Binder design review: a DUF4911 domain-containing protein

The target was a DUF4911 domain-containing protein from a Phycisphaerae bacterium.

Target sequence: MKTLRFDIHLRRMEVLPRILLLIARLGGTVQAVRAADGRVDLTIETPDEVAHRFGPQIGRIVEVTEVHPLDVAAEAPAGDA

Starting minibinder sequence: SKAERQAALIELLREALEAGDPAIKVYVSMRNGPPEDLPPDAEPLPVDPRFPNVRREFDPKTGILYIWSLPPQ

The two are predicted to dock like this:
């Protein structure tokens, strides 16, 4: 199992459920999502074997304009804690 | 099951986006229990009887809708 995090840009917020359904179809589990103003911070758990598919597949959704992988742990531990 | 909770959260999210303000902001969590970021003064919405283990709370100050699941108790 591997944790992936994405910064996703949407044309419309109504696209978000399509993204989450795609995650489920690919065998991933949505752990958390924060979404506002067409920006989505998505965290998922996935089997290692399919982890490479999520970014490209999310990017194929017509109203998704950008998909950027984020570091899962690097920025959170580097905070003032 | 985890898959059923995920489907429930997705369905409630979809309905909220269709019915809600176009500027809606959402926080969805698959963790068991309220999100750590949930404000103490967020306003709970009625529980949907289709999904008795799913909770929704709305913070009118930020406009964020929180959707999360409880484990069966």
């Amino acid at each position: 199992m591997k944790t992936l995090r994405f910064d996703i840009h949407l044309r419309r917020m109504e696209v978000l459920p399509r993204i989450l359904l795609l995650i489920a179809r690919l065998g991933g589990t949505v752990q958390a999502v924060r979404a506002a103003d067409g920006r989505v911070d998505l965290t998922i758990e996935t089997p290692d074997e399919v982890a490479h598919r999520f970014g490209p597949q999310i990017g194929r959704i017509v109203e998704v304009t950008e998909v950027h992988p984020l570091d899962v742990a690097a920025e959170a531990p580097a905070g003032d804690a | 099951s985890k898959a059923e909770r995920q489907a429930a959260l997705i369905e409630l999210l979809r309905e909220a986006l269709e019915a809600g303000d176009p500027a809606i902001k959402v926080y969805v969590s698959m963790r068991n229990g309220p999100p750590e970021d949930l404000p103490p003064d967020a306003e709970p919405l009625p529980v949907d009887p289709r999904f008795p283990n799913v909770r929704r709370e709305f913070d009118p100050k930020t406009g964020i809708l929180y959707i999360w699941s409880l484990p069966p108790q």

All structures and outcomes here were computed, with each design judged by a score for its predicted interface and none measured in an assay.

The first design combined the binder changes Leu17Pro/Val28Ile, and predicted binding was far weaker. Leu17, on the binder's first helix, had rested against target Met13 and Pro17, while Val28, on its first strand, had made a backbone hydrogen bond and nonpolar contact with target Val33. The variant could not be placed reliably on the target. Proline tends to disrupt a helix and is the likelier cause, but the two changes were not separated.

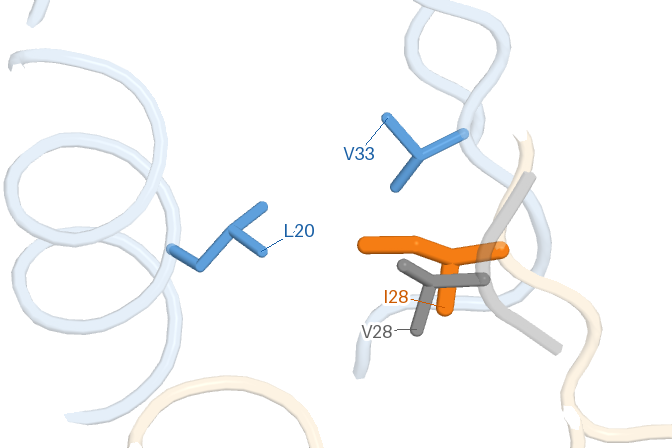
Val28Ile near target Leu20 and Val33, with the old side chain in gray, the new one in orange and target residues in blue. These views use one predicted model apiece and draw its polar contacts as dashes; the description keeps to bonds found in a majority of the models.

Ile10Thr reduced predicted binding. Ile10, in the first helix, had lain against target Leu20 and Leu21. Threonine kept these neighbors and added target Pro17, and binder Gln6 gained a hydrogen bond to the backbone of target Leu20. Those additions did not compensate, probably because a smaller, hydroxyl-bearing side chain is a poor partner for leucines.

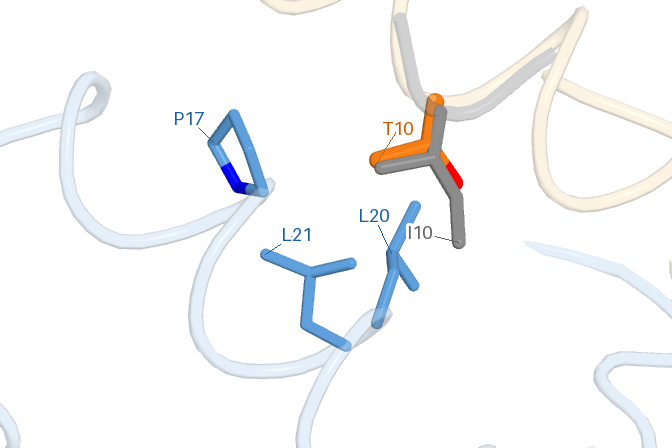
Ile10Thr with target Pro17, Leu20 and Leu21.

With Leu17Lys, predicted binding was much weaker. The leucine's contacts with target Met13 and Pro17 gave way to a complex with no dependable arrangement. Lysine suits a helix well, so the likely difficulty was placing a charge against this nonpolar patch.

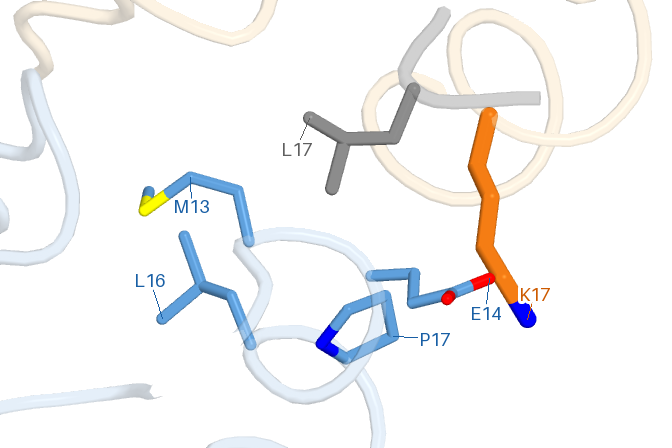
Leu17Lys with target Met13, Glu14, Leu16 and Pro17.

Leu13Val improved predicted binding and became the working design. Both side chains, projecting from the first helix, touched target Leu16. With valine in place, binder Leu17 also reached target Leu16, while binder Val26 lost its side-chain contact with target Ala35. The shorter residue may have let the helix settle differently against the target.

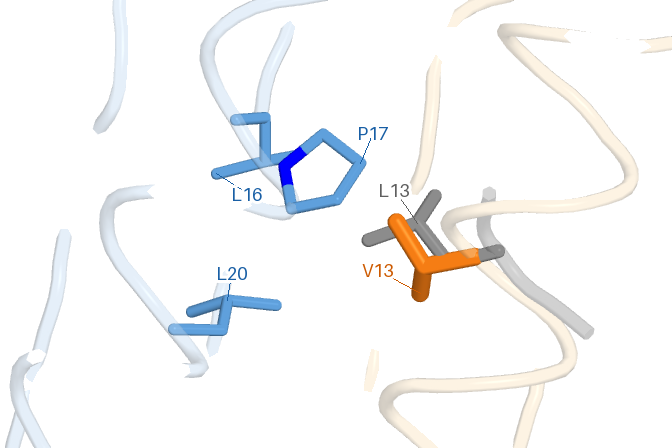
Leu13Val with target Leu16, Pro17 and Leu20.

Arg14Ile was far inferior by the score. Isoleucine touched target Pro17 from the first helix just as arginine had, but binder Leu17 lost its recent contact with target Leu16. Arginine can lay its flexible stem on a proline ring while keeping its charge in water. A stiff, branched replacement may have disturbed the helix's fit, although the contact changes were small for so large a loss.

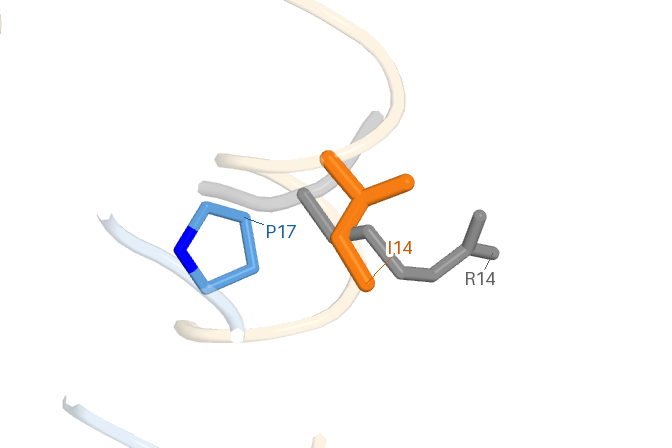
Arg14Ile with target Pro17.

Predicted binding was also weaker with Glu18Trp. Neither residue at this position in the first helix held a consistent contact with the target, so the contacts do not explain the result. An exposed glutamate may simply suit the helix better than a large aromatic ring with no partner.

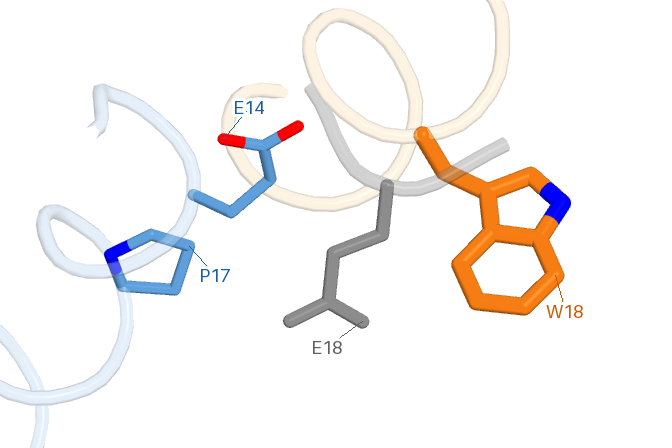
Glu18Trp with target Glu14 and Pro17.

Leu17Tyr left predicted binding essentially unchanged. The ring retained leucine's contacts with target Met13, Leu16 and Pro17 and extended to target Glu14, while binder Val13 picked up target Pro17. The broader contact brought no clear benefit, and the working design kept leucine.

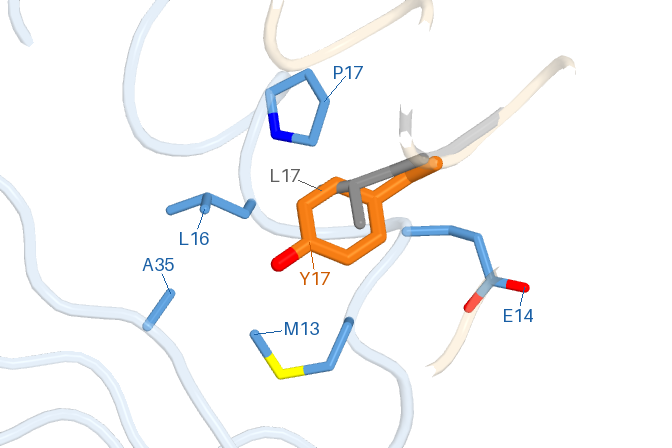
Leu17Tyr with target Met13, Glu14, Leu16, Pro17 and Ala35.

The next design, Lys2Ser/Ser29Ile, made predicted binding far stronger and became the working design. Near the start of the first helix, Lys2 had by then only grazed target Glu45, and serine made no lasting contact. On the first strand, Ser29 had only brushed target Gln31, whereas Ile29 lay against target Val33 and formed a backbone hydrogen bond with it.

The strand pairing also shifted. The backbone hydrogen bond to target Ala35 passed from binder Val26 to Tyr27, whose side chain left target Arg34 for target Met13, and Val26 replaced binder Lys25 against target Ala36. Isoleucine favors strands and offers a nonpolar face to valine, so it plausibly drove this new register, though neither change was tested alone.

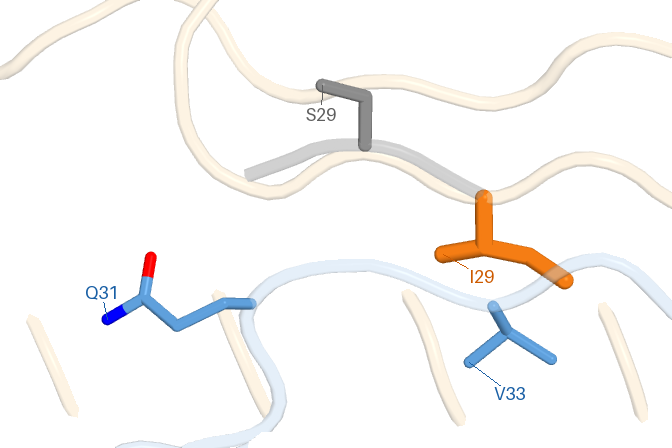
Ser29Ile with target Gln31 and Val33.

Val26Ile sharply reduced predicted binding. Valine on the first strand had touched target Ala36, but isoleucine instead formed a backbone hydrogen bond with target Ala35, as in the older pairing. Binder Tyr27 lost both that bond and its contact with target Met13, and binder Val28 left target Arg34. The helix gained contacts, from binder Leu9 to target Leu20 and Val30 and from binder Val13 to target Pro17, without offsetting the loss. One extra carbon apparently upset the new register.

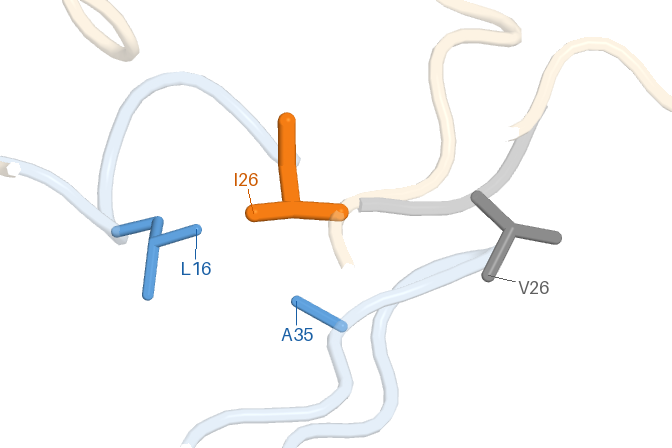
Val26Ile with target Leu16 and Ala35, with the old binder laid onto the new pose.

For Leu17Phe, predicted binding was much weaker. Like tyrosine earlier, phenylalanine touched target Glu14 as well as Met13, Leu16 and Pro17. This time, however, binder Tyr27 had been resting on target Met13, and that contact disappeared. A ring at position 17 may compete with Tyr27 for the methionine. That would fit the tolerance of tyrosine before the strand shifted, although the two rings were never compared in the same design.

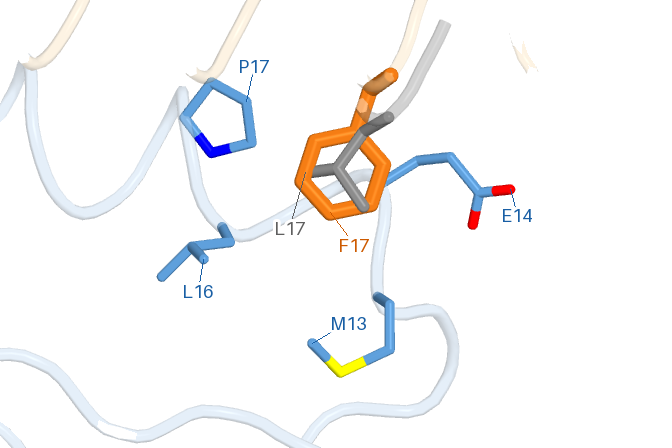
Leu17Phe with target Met13, Glu14, Leu16 and Pro17.

Leu17Ile made no appreciable difference to predicted binding. Isoleucine covered the same target residues as phenylalanine, but binder Tyr27 stayed on target Met13. Nonpolar contacts were lost between binder Gln6 and target Val30 and between binder Val13 and target Leu16. Either aliphatic side chain seemed adequate here, and leucine was retained.

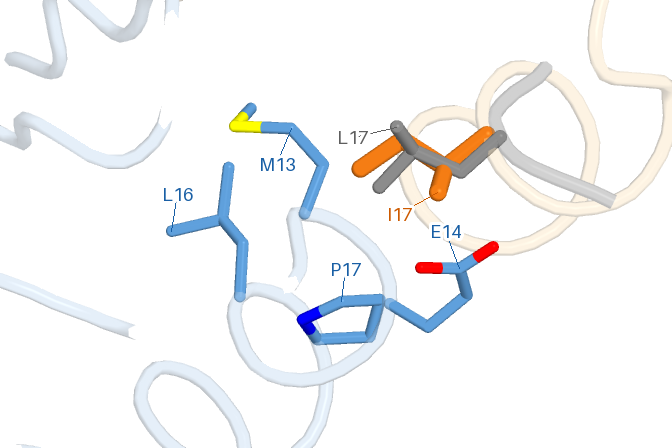
Leu17Ile with target Met13, Glu14, Leu16 and Pro17.

Ile64Pro was far inferior by the score. Ile64, in the binder's third strand, had made only marginal contact with target Arg34, yet the proline variant yielded no trustworthy complex. Proline cannot donate a backbone hydrogen bond, so it probably damaged the binder's own sheet, which supports the strand that meets the target.

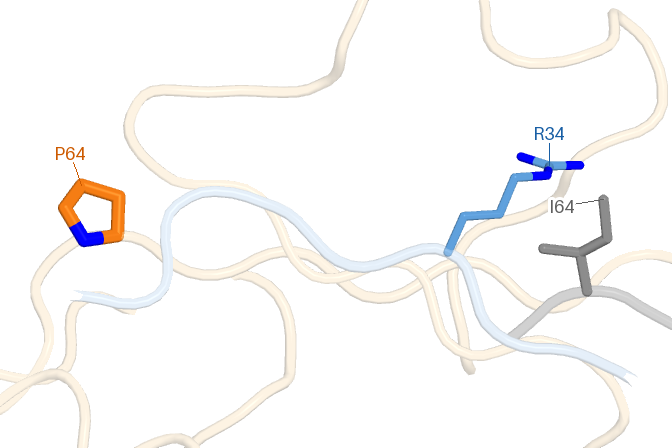
Ile64Pro with target Arg34, with the variant laid onto the earlier design's pose.

With Val13Ile, predicted binding stayed about the same. Valine had rested on target Leu16, while isoleucine only skimmed target Leu16 and Leu20. The added carbon found no close fit, and the working design kept valine.

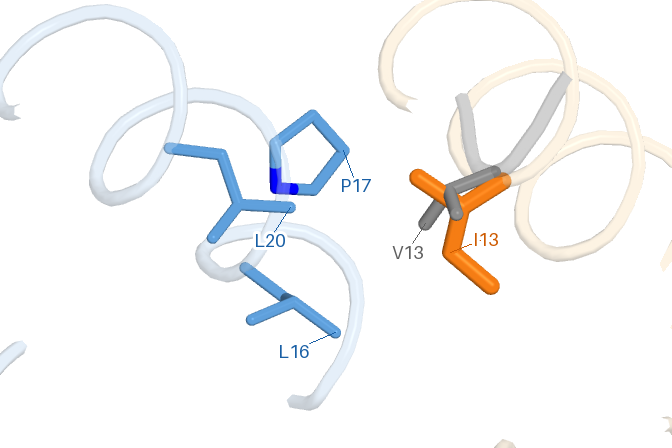
Val13Ile with target Leu16, Pro17 and Leu20.

Ile29Val greatly reduced predicted binding. Valine preserved both the backbone hydrogen bond and the side-chain contact with target Val33, so the pattern of contacts does not account for the drop. Since both residues favor strands, isoleucine's extra nonpolar bulk may be what mattered. The result supported a real role for Ile29 in the earlier paired change.

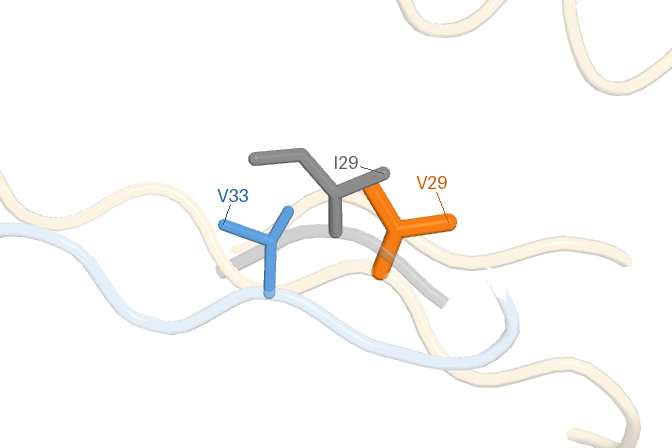
Ile29Val with target Val33.

Pro40Glu scored about level with the working design and was not carried forward. Neither residue in this binder loop made sustained contact with the target, which probably explains why added charge and flexibility mattered so little.

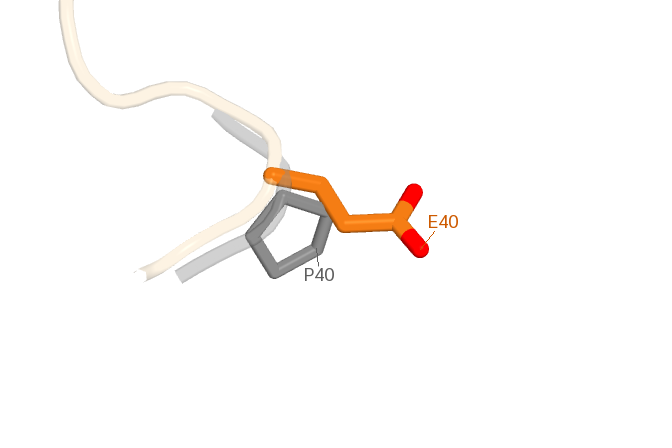
Pro40Glu, with no target residue close enough to be drawn.

Predicted binding was far weaker after Gln6Phe. From the first helix, glutamine had hydrogen-bonded to the backbone of target Gly28 and Val30 while also lying against Val30. Phenylalanine touched target Leu20, Ala24 and Val30 but could make neither bond. Nonpolar contact appeared to be a poor substitute for an amide that satisfied the target's backbone.

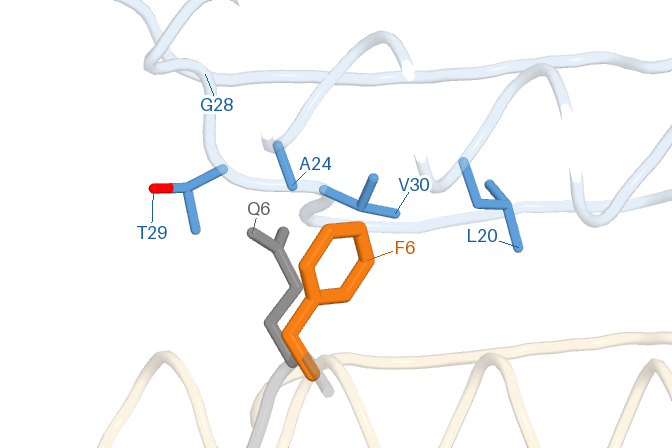
Gln6Phe with target Leu20, Ala24, Gly28, Thr29 and Val30.

Val13Leu improved predicted binding and became the working design, restoring the starting residue. Valine had touched target Leu16, and leucine now reached target Pro17 as well, which it had not done in the starting design. The earlier preference for valine was thus reversed. The intervening Lys2Ser/Ser29Ile changes may have positioned the helix so that leucine's length became useful.

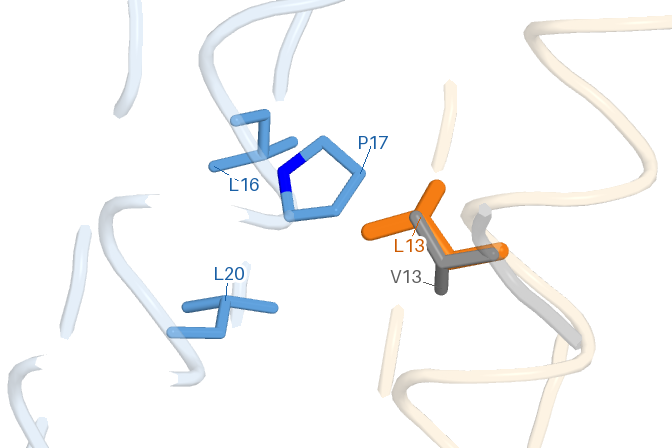
Val13Leu with target Leu16, Pro17 and Leu20.

Ile10Met/Leu13Ser was inferior by the score. Methionine kept target Leu20 but exchanged target Leu21 for Val30, and serine lost leucine's contacts with target Leu16 and Pro17. Binder Leu17 gained target Leu16, but both it and binder Tyr27 left target Met13, and binder Asn32 lost its hydrogen bond to target Gln31. A small polar residue in the helix's nonpolar face is a plausible cause, though the methionine's share is unknown.

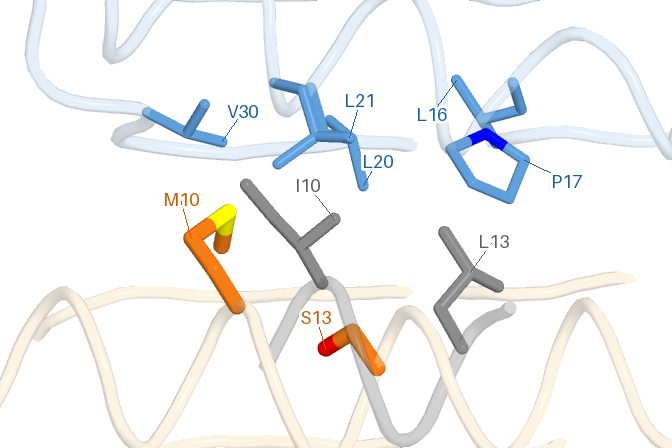
Ile10Met/Leu13Ser with target Leu16, Pro17, Leu20, Leu21 and Val30.

The best design overall was the one produced by Val13Leu, which differed from the start only by Lys2Ser/Ser29Ile. Its interface was modelled with confidence, and its predicted binding was far stronger than that of the starting design.

Final sequence: SSAERQAALIELLREALEAGDPAIKVYVIMRNGPPEDLPPDAEPLPVDPRFPNVRREFDPKTGILYIWSLPPQ

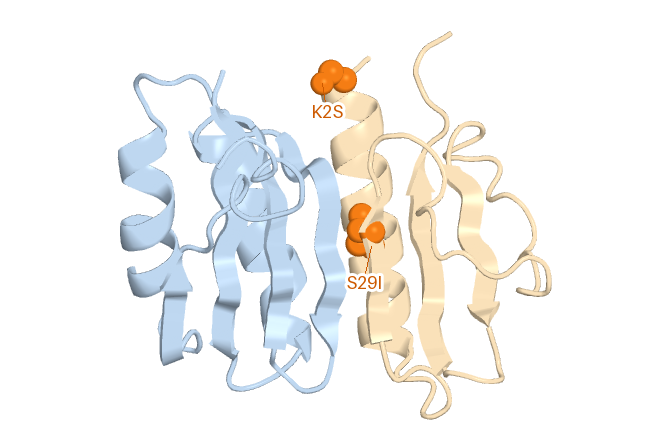
The whole final complex, with the target in pale blue, the binder in pale orange and the side chains that differ from the start as orange spheres.

For this target, the predictions favored a binder that laid a helix against the nonpolar surface formed by target Met13, Leu16, Pro17, Leu20 and Leu21, and paired a strand with target residues 31 to 36. On the binder helix, they favored isoleucine at 10, leucine at 13 and leucine or isoleucine at 17, with the best size at 13 depending on the rest of the design. Two polar binder residues were also worth keeping: Gln6, which bonded to the backbone of target Gly28 and Val30, and Arg14, which lay against target Pro17.

On the binder strand, the predictions favored isoleucine at 29 against target Val33 and valine at 26 against target Ala36, and a difference of one carbon was costly at either. In that register, binder Tyr27 bonded to the backbone of target Ala35 and reached target Met13, while binder Val28 and Met30 met target Arg34 and Ala32. Binder Arg31 and Asn32 hydrogen-bonded to target Gln31, and binder Asp37 formed a salt bridge with target Arg34, although none of these three was varied.

The predictions disfavored polar or charged replacements at binder positions 10, 13 and 17, proline within the helix or sheet, phenylalanine at 17 once Tyr27 occupied target Met13, and hydrophobic replacements for binder Gln6, Arg14 or Glu18. Touching more target residues was not enough to improve a design, and the favored ones combined well-fitted aliphatic side chains with intact hydrogen bonds to the target's backbone.